Client: The target is the chaperone NapD from Halomonas: MSDQLLHIISFIVHARPEALKQTAEWITQHSIGEVMGEDAAGKLVVVAEHTDEQQLLALMDHVREQPGVIDAAFVYHEVVDALTADEPHVQEGEQ

The starting nanobody, numbered sequentially like the target, is: EVQLVESGGGLVQAGGSLRLSCVASGITISGDVMAWYRQPPGNERDWVATIAGDKTRYADSVKGRFTVSRDNAKNTLYLQMNSLEPEDTATYYCWDLLIDIWGQGTLVTVSS

A model of the two together, with the target as the first chain:
């Protein structure tokens, strides 16, 4: 019986505007997450997932240490059964 | 003590192939977010590839030529480098995100 859980987090990165592009690139390069949004005022919205929550916490710590990053703050944290997270979904009612 | 040790570097002709290894000791690396970086002579360290679980990411300059993989039984990260070019000449490092440690590096020299 599988007891593996998938952790999904969202966090907001606040960075100086000149650091935004480099920070978004670093996140994309070093995570299993995605930059879901950004604005020119210095915010990035990141979503990431991993079965080991410690990897996600380490990701946030490394982001906080990037040049020009002021802070990274949780928005939400969801835990789902890893087996059901992979279930295929049927787009439309077509067959 | 916790260590990452890279090996497999050397001199190779352009168009050739090498496989780099990064052996971990003192920790188990299965599942960890790990990356390869390289530092060309006289230049800054550049990101090459990342493996996270079963997902991989590659720098545009190496996509299609390099493959990162992991053998959990040997606690080893690999970088397979094909179609090598002189601009691939660099010291290659592996890195573990969670533990935040680097190996000592292995030198790859690609001659034309």
């Amino acid at each position: 019986m599988s007891d593996q859980l998938l952790h999904i987090i969202s966090f907001i990165v606040h960075a100086r505007p000149e650091a935004l592009k480099q920070t978004a690139e670093w996140i994309t390069q070093h995570s299993i997450g995605e930059v879901m949004g950004e604005d020119a005022a210095g915010k990035l919205v990141v979503v990431a997932e991993h079965t080991d929550e410690q990897q996600l916490l380490a990701l946030m710590d490394h982001v906080r240490e990037q040049p020009g990053v002021i802070d990274a703050a949780f928005v939400y944290h969801e835990v789902v059964d890893a087996l059901t997270a992979d279930e295929p979904h049927v787009q439309e009612g077509e067959q | 003590e916790v260590q990452l040790v890279e090996s497999g570097g050397g001199l190779v002709q352009a168009g050739g192939s090498l496989r780099l290894s990064c052996v971990a000791s003192g920790i188990t690396i299965s599942g960890d977010v790990m990356a390869w970086y390289r530092q060309p002579p006289g230049n800054e360290r550049d990101w090459v590839a990342t493996i996270a679980g079963d997902k991989t990411r590659y720098a545009d300059s190496v996509k299609g030529r390099f493959t990162v993989s992991r053998d959990n039984a040997k606690n080893t990260l690999y970088l397979q480098m094909n179609s090598l070019e002189p601009e691939d000449t660099a010291t290659y490092y592996c890195w573990d995100l969670l533990i935040d440690i680097w190996g000592q590096g292995t030198l790859v020299t690609v001659s034309s």

Consultant: Every structure and binding verdict here comes from computation, not measurement.

Client: The nanobody's D32, in CDR1, hydrogen-bonds to the target's Q55. Does D32Y improve binding, or is it a liability?

Consultant: It's predicted to be a serious liability. No reliable bound arrangement emerges, so I can only infer that the bulky ring cannot reproduce aspartate's short polar link.

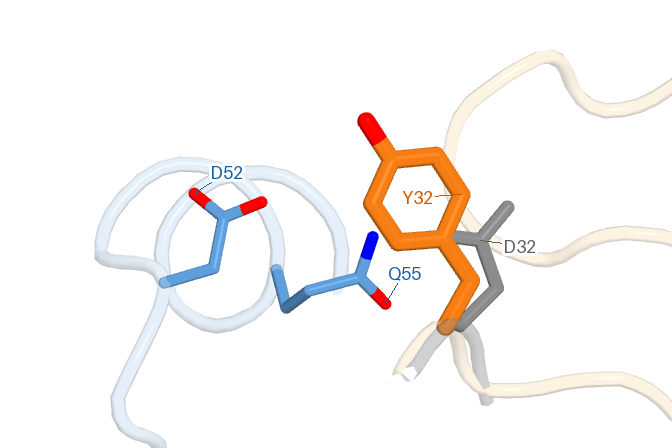
D32Y near the target's D52 and Q55, with the old side chain gray, the new one orange and target residues blue. Throughout, dashed lines are the polar contacts of just the one model drawn; the description keeps to bonds found in a majority of the models.

Client: In CDR3, L97 lies against the target's helical residues A58, L59 and H62, and its backbone hydrogen-bonds to H62. How would L97F change the interaction?

Consultant: It would be expected to weaken it. The complex cannot be modelled with confidence, but a rigid ring may fit this hydrophobic patch less well than leucine.

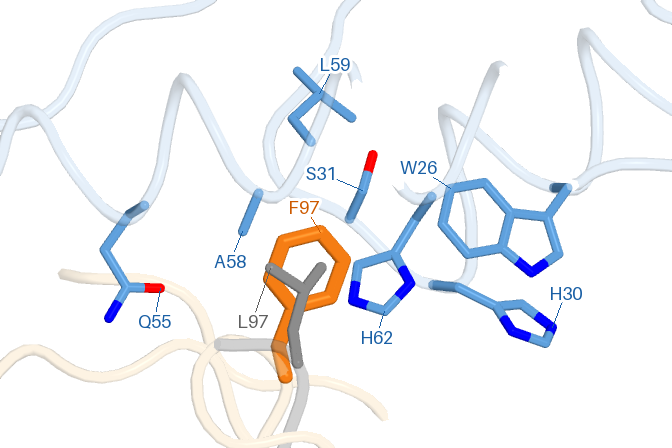
L97F with the target's A58, L59, H62 and their neighbors.

Client: Predict the consequence of L97D, at that same leucine, for target engagement.

Consultant: Probably much weaker engagement, again without a dependable structure. Aspartate offers less hydrophobic surface, and burying its charge against the target's A58 and L59 would likely be costly.

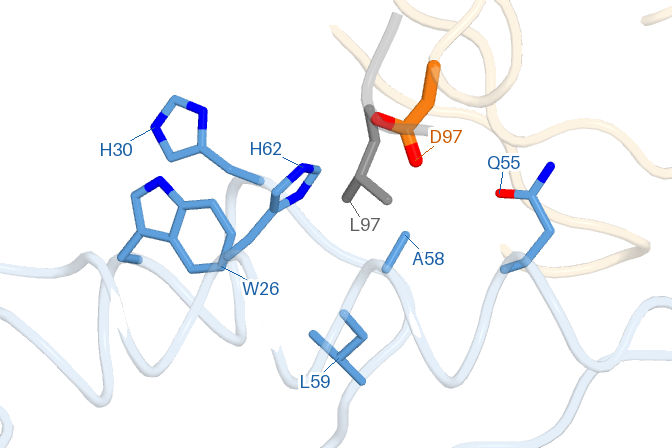
L97D with the target's A58, L59, H62 and their neighbors.

Client: W95, also in CDR3, rests against the target's W26, H30 and H62. Does W95N help or hurt?

Consultant: It hurts badly in the prediction, and the binder's placement becomes uncertain. A small amide presumably cannot replace the broad indole surface spanning those rings.

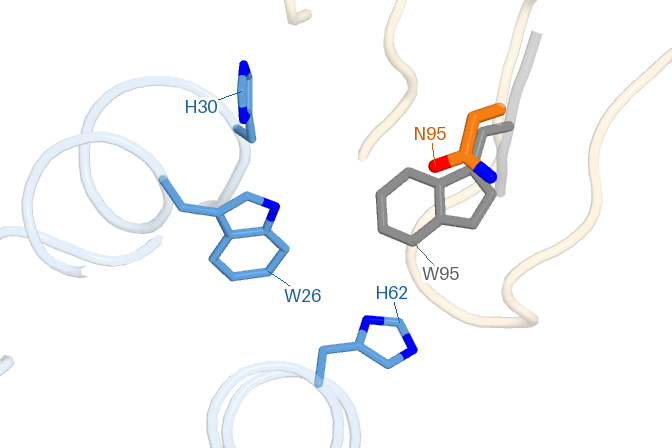
W95N with the target's W26, H30 and H62.

Client: How would D32T, replacing the aspartate bonded to the target's Q55, change the interaction?

Consultant: It should weaken it sharply. There is no trustworthy complex to inspect. Threonine can form hydrogen bonds, but perhaps lacks the reach or geometry for this one.

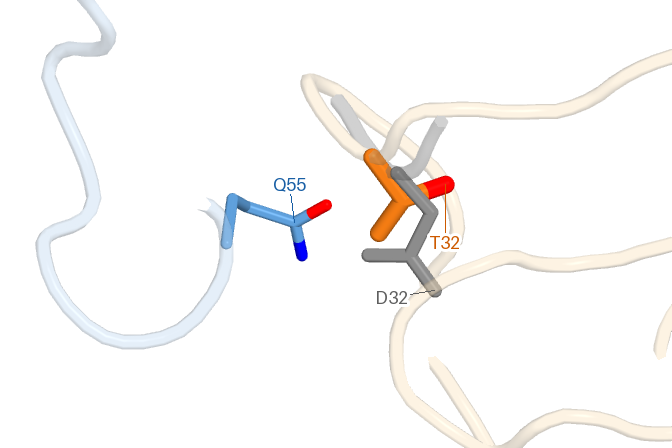
D32T with the target's Q55.

Client: Next door, V33 makes a backbone hydrogen bond to the target's Q55. What do you predict for V33I?

Consultant: Probably stronger engagement. I33 keeps that bond and now also nestles against the target's H50 and Q55. The extra carbon likely fills spare room while preserving valine's branched shape. This variant replaces the starting design as the reference, the best design so far, on which we build and against which we compare.

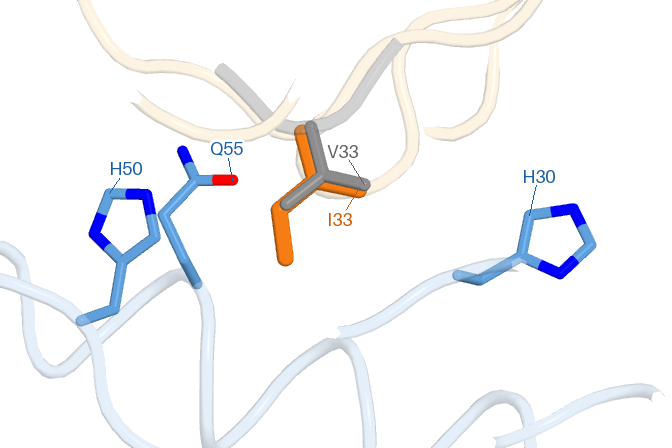
V33I with the target's H30, H50 and Q55.

Client: Is L97Y, at the leucine touching the target's A58, L59 and H62, an improvement or a liability?

Consultant: A major liability, by prediction. No convincing binding mode appears. As with phenylalanine, the ring may be the wrong shape, and its hydroxyl could be awkward to bury.

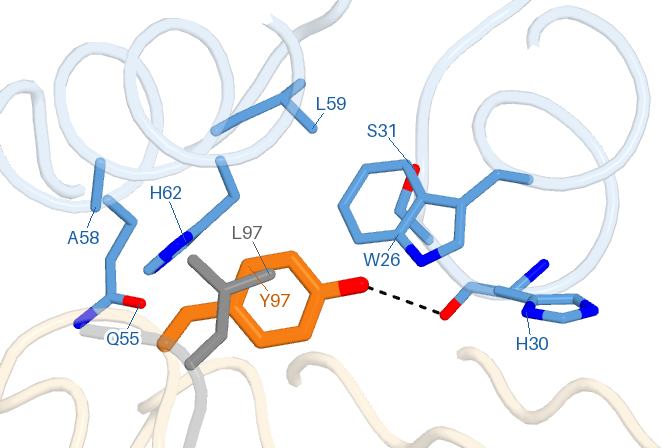
L97Y with the target's A58, L59, H62 and their neighbors.

Client: A52, in CDR2, touches the target's loop residue I32. How would A52S change the interaction?

Consultant: It would be expected to strengthen it. S52 still touches I32 and gains no partner, so the contacts don't explain the benefit. A52S joins V33I in the reference.

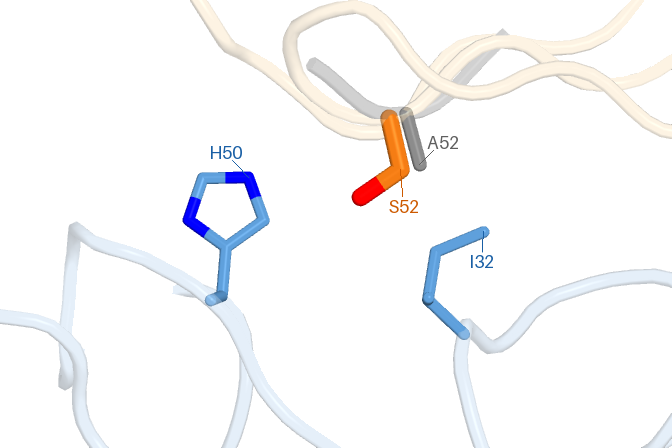
A52S with the target's I32 and H50.

Client: In this reference, R57 of CDR2 hydrogen-bonds to the target's backbone at T28, S31 and G33. Predict the consequence of R57Y.

Consultant: Probably far weaker engagement. Y57 leans on the target's I32, but those bonds vanish. Elsewhere, the binder's Y37 and W47 gain contacts with the target's H30 and Q29, while its K55 leaves I32 and its L98 leaves A58. Backbone carbonyls at a helix end welcome a positively charged donor, which tyrosine likely cannot replace.

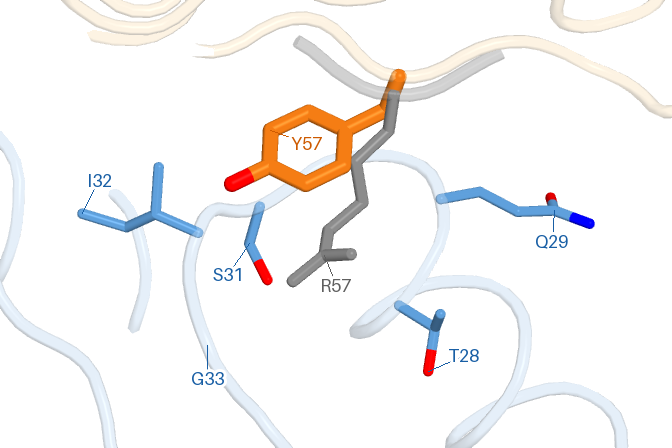
R57Y with the target's T28, S31, I32 and G33.

Client: The binder's D32 now both touches and hydrogen-bonds to the target's Q55, but sits near the like-charged D52. Does D32L improve binding, or is it a liability?

Consultant: It's a predicted liability. L32 still touches Q55 and removes the charge conflict, but loses the hydrogen bond, and the binder's L98 slips off the target's Q55 and A58. That bond seems to be worth more than relief from the repulsion.

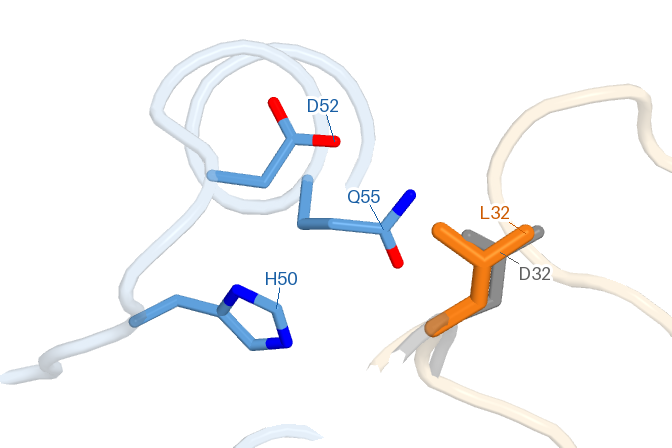
D32L with the target's H50, D52 and Q55.

Client: D100, in CDR3, sits against the target's H62. How would D100E change the interaction?

Consultant: It should weaken it greatly. E100 keeps the H62 contact, but its longer side chain brings negative charge near the target's E65, a plausible source of repulsion. The binder's L98 also loses touch with the target's A58.

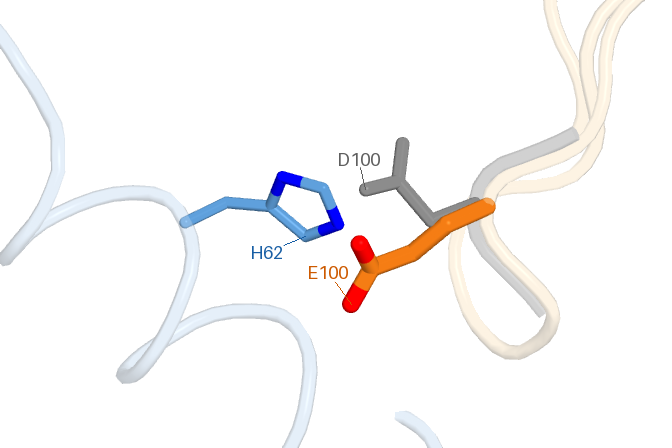
D100E with the target's H62.

Client: What do you predict for R57K, at the arginine bonded to the target's T28, S31 and G33 backbone?

Consultant: Probably stronger engagement. K57 keeps the bonds to T28 and S31, though not G33. Its smaller charged tip may sit more comfortably there, but the contacts alone don't account for the gain. R57K is carried into the reference.

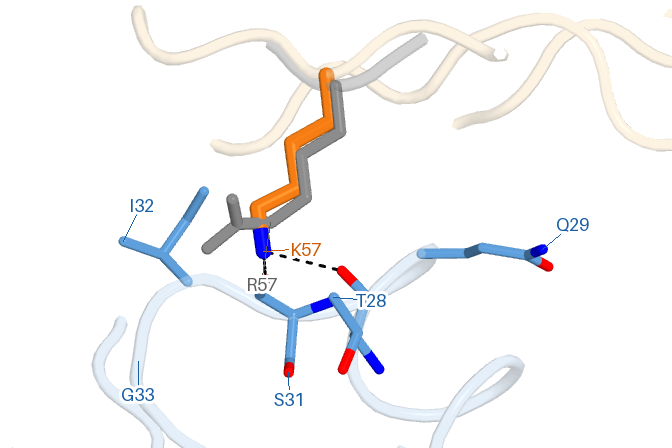
R57K with the target's T28, S31, I32 and G33.

Client: With V33I/A52S/R57K in place, L97 still meets the target's A58, L59 and H62. Does L97F help or hurt in this setting?

Consultant: It's predicted to hurt severely. F97 keeps leucine's contacts and extends to the target's W26, H30 and S31. The binder's I33 and S52 gain contacts too, but its D32, K55 and L98 stop packing against the target's Q55, I32 and A58, respectively. The ring seems to shift the surrounding fit, so touching more need not mean fitting better.

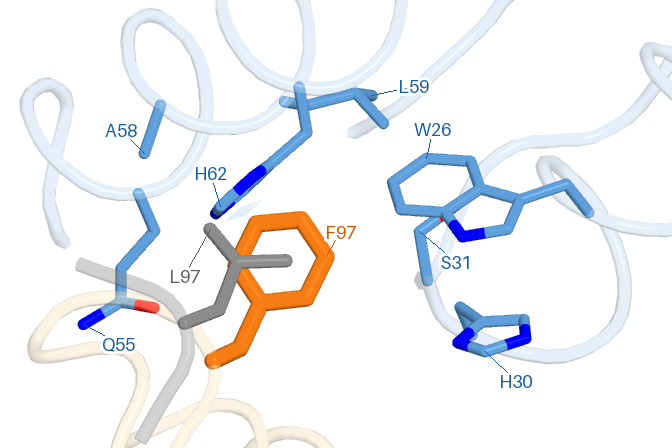
L97F with the target's W26, H30, S31, A58, L59 and H62.

Client: Its neighbor L98 lies against the target's Q54, Q55 and A58. How would L98F change the interaction?

Consultant: It likely wouldn't change it. F98 touches the same residues, so this spot apparently has room for a ring. The binder's D32 is no longer close to the target's D52, with no evident payoff. The reference keeps leucine.

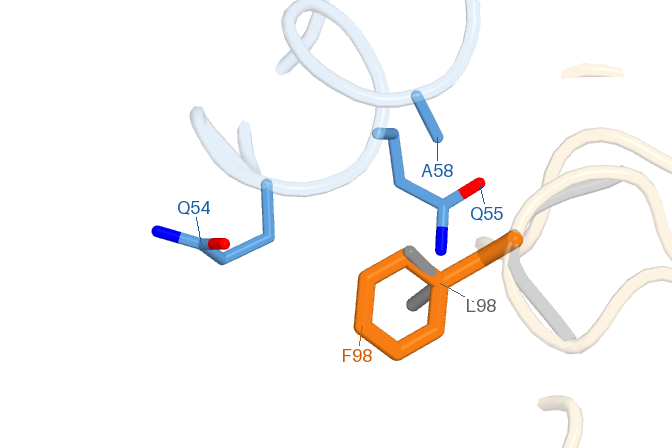
L98F with the target's Q54, Q55 and A58.

Client: Predict the consequence of D100H, at the aspartate beside the target's H62.

Consultant: Probably weaker engagement. H100 still touches H62, but the binder's L98 again parts from the target's A58. Like glutamate, histidine is larger than aspartate and may nudge CDR3 out of place.

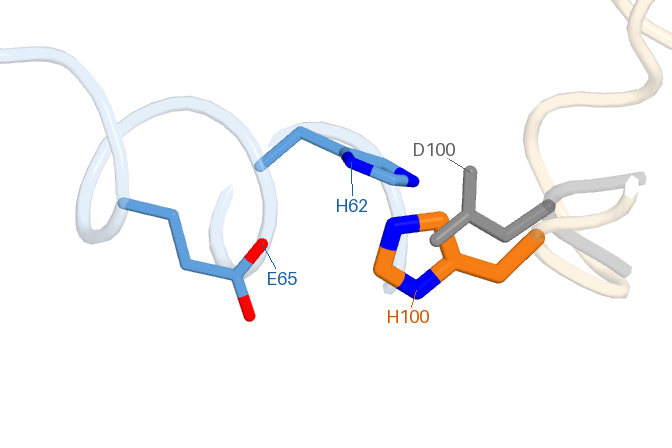
D100H with the target's H62 and E65.

Client: T50, in CDR2, hydrogen-bonds to the backbone of the target's Q29. Does T50G improve binding, or is it a liability?

Consultant: It's a large liability in the prediction. G50 only grazes Q29, and the binder's L98 loses the target's A58. Glycine has no hydroxyl to make the bond, and may also loosen the strand.

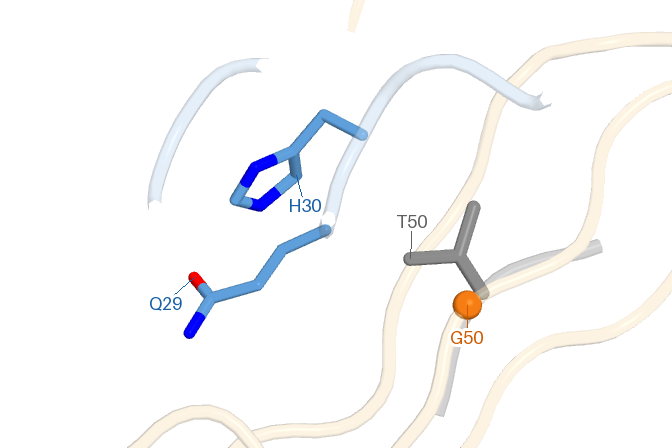
T50G with the target's Q29 and H30.

Client: How would D100N, at the aspartate touching the target's H62, change the interaction?

Consultant: It likely wouldn't change it. N100 keeps that contact and nothing else shifts. Asparagine is about aspartate's size, suggesting that compactness matters more here than negative charge. The reference keeps aspartate.

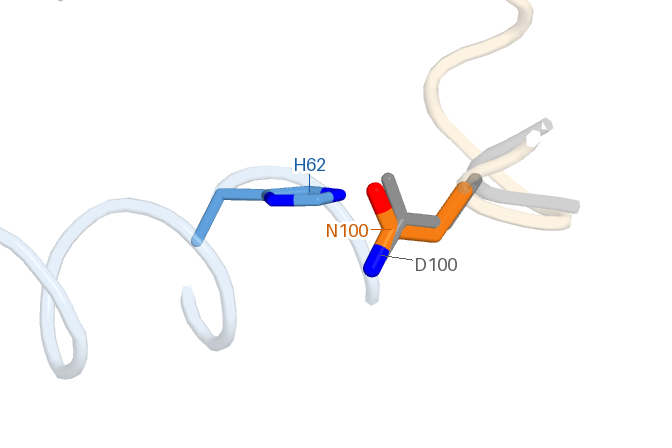
D100N with the target's H62.

Client: Which design comes out best overall?

Consultant: The V33I/A52S/R57K variant, which has a confidently modelled interface and is predicted to bind far better than the start: EVQLVESGGGLVQAGGSLRLSCVASGITISGDIMAWYRQPPGNERDWVATISGDKTKYADSVKGRFTVSRDNAKNTLYLQMNSLEPEDTATYYCWDLLIDIWGQGTLVTVSS

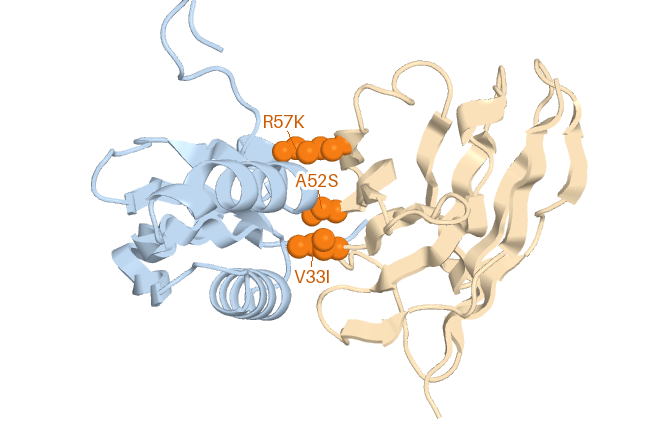
The whole final complex, target pale blue and binder pale orange, with side chains that differ from the start as orange spheres.

Client: What does this target want from a binder?

Consultant: The predictions favor snug hydrophobic packing on its helices, supported by well-placed hydrogen bonds. In the binder's CDR3, that means tryptophan at 95 against the target's H30 and H62, and leucine at 97 against A58, L59 and H62. Binder position 98 accepts leucine or phenylalanine, while 100 suits a compact aspartate or asparagine.

In CDR1, they favor aspartate at 32 bonding to the target's Q55, and isoleucine at 33 against H50 and Q55. In CDR2, they favor serine at 52, with threonine at 50 and lysine at 57 donating hydrogen bonds to the target's backbone at Q29, T28 and S31. The binder's G31, Y37, W47 and K55 also make contact, K55 through a salt bridge to the target's E49, but their importance is untested.

They disfavor rings or an acid at binder position 97, a small polar residue at 95, and larger side chains at 100, especially an acid reaching toward the target's E65. They also count against giving up the hydrogen bonds at binder positions 32, 50 and 57, even in exchange for added packing.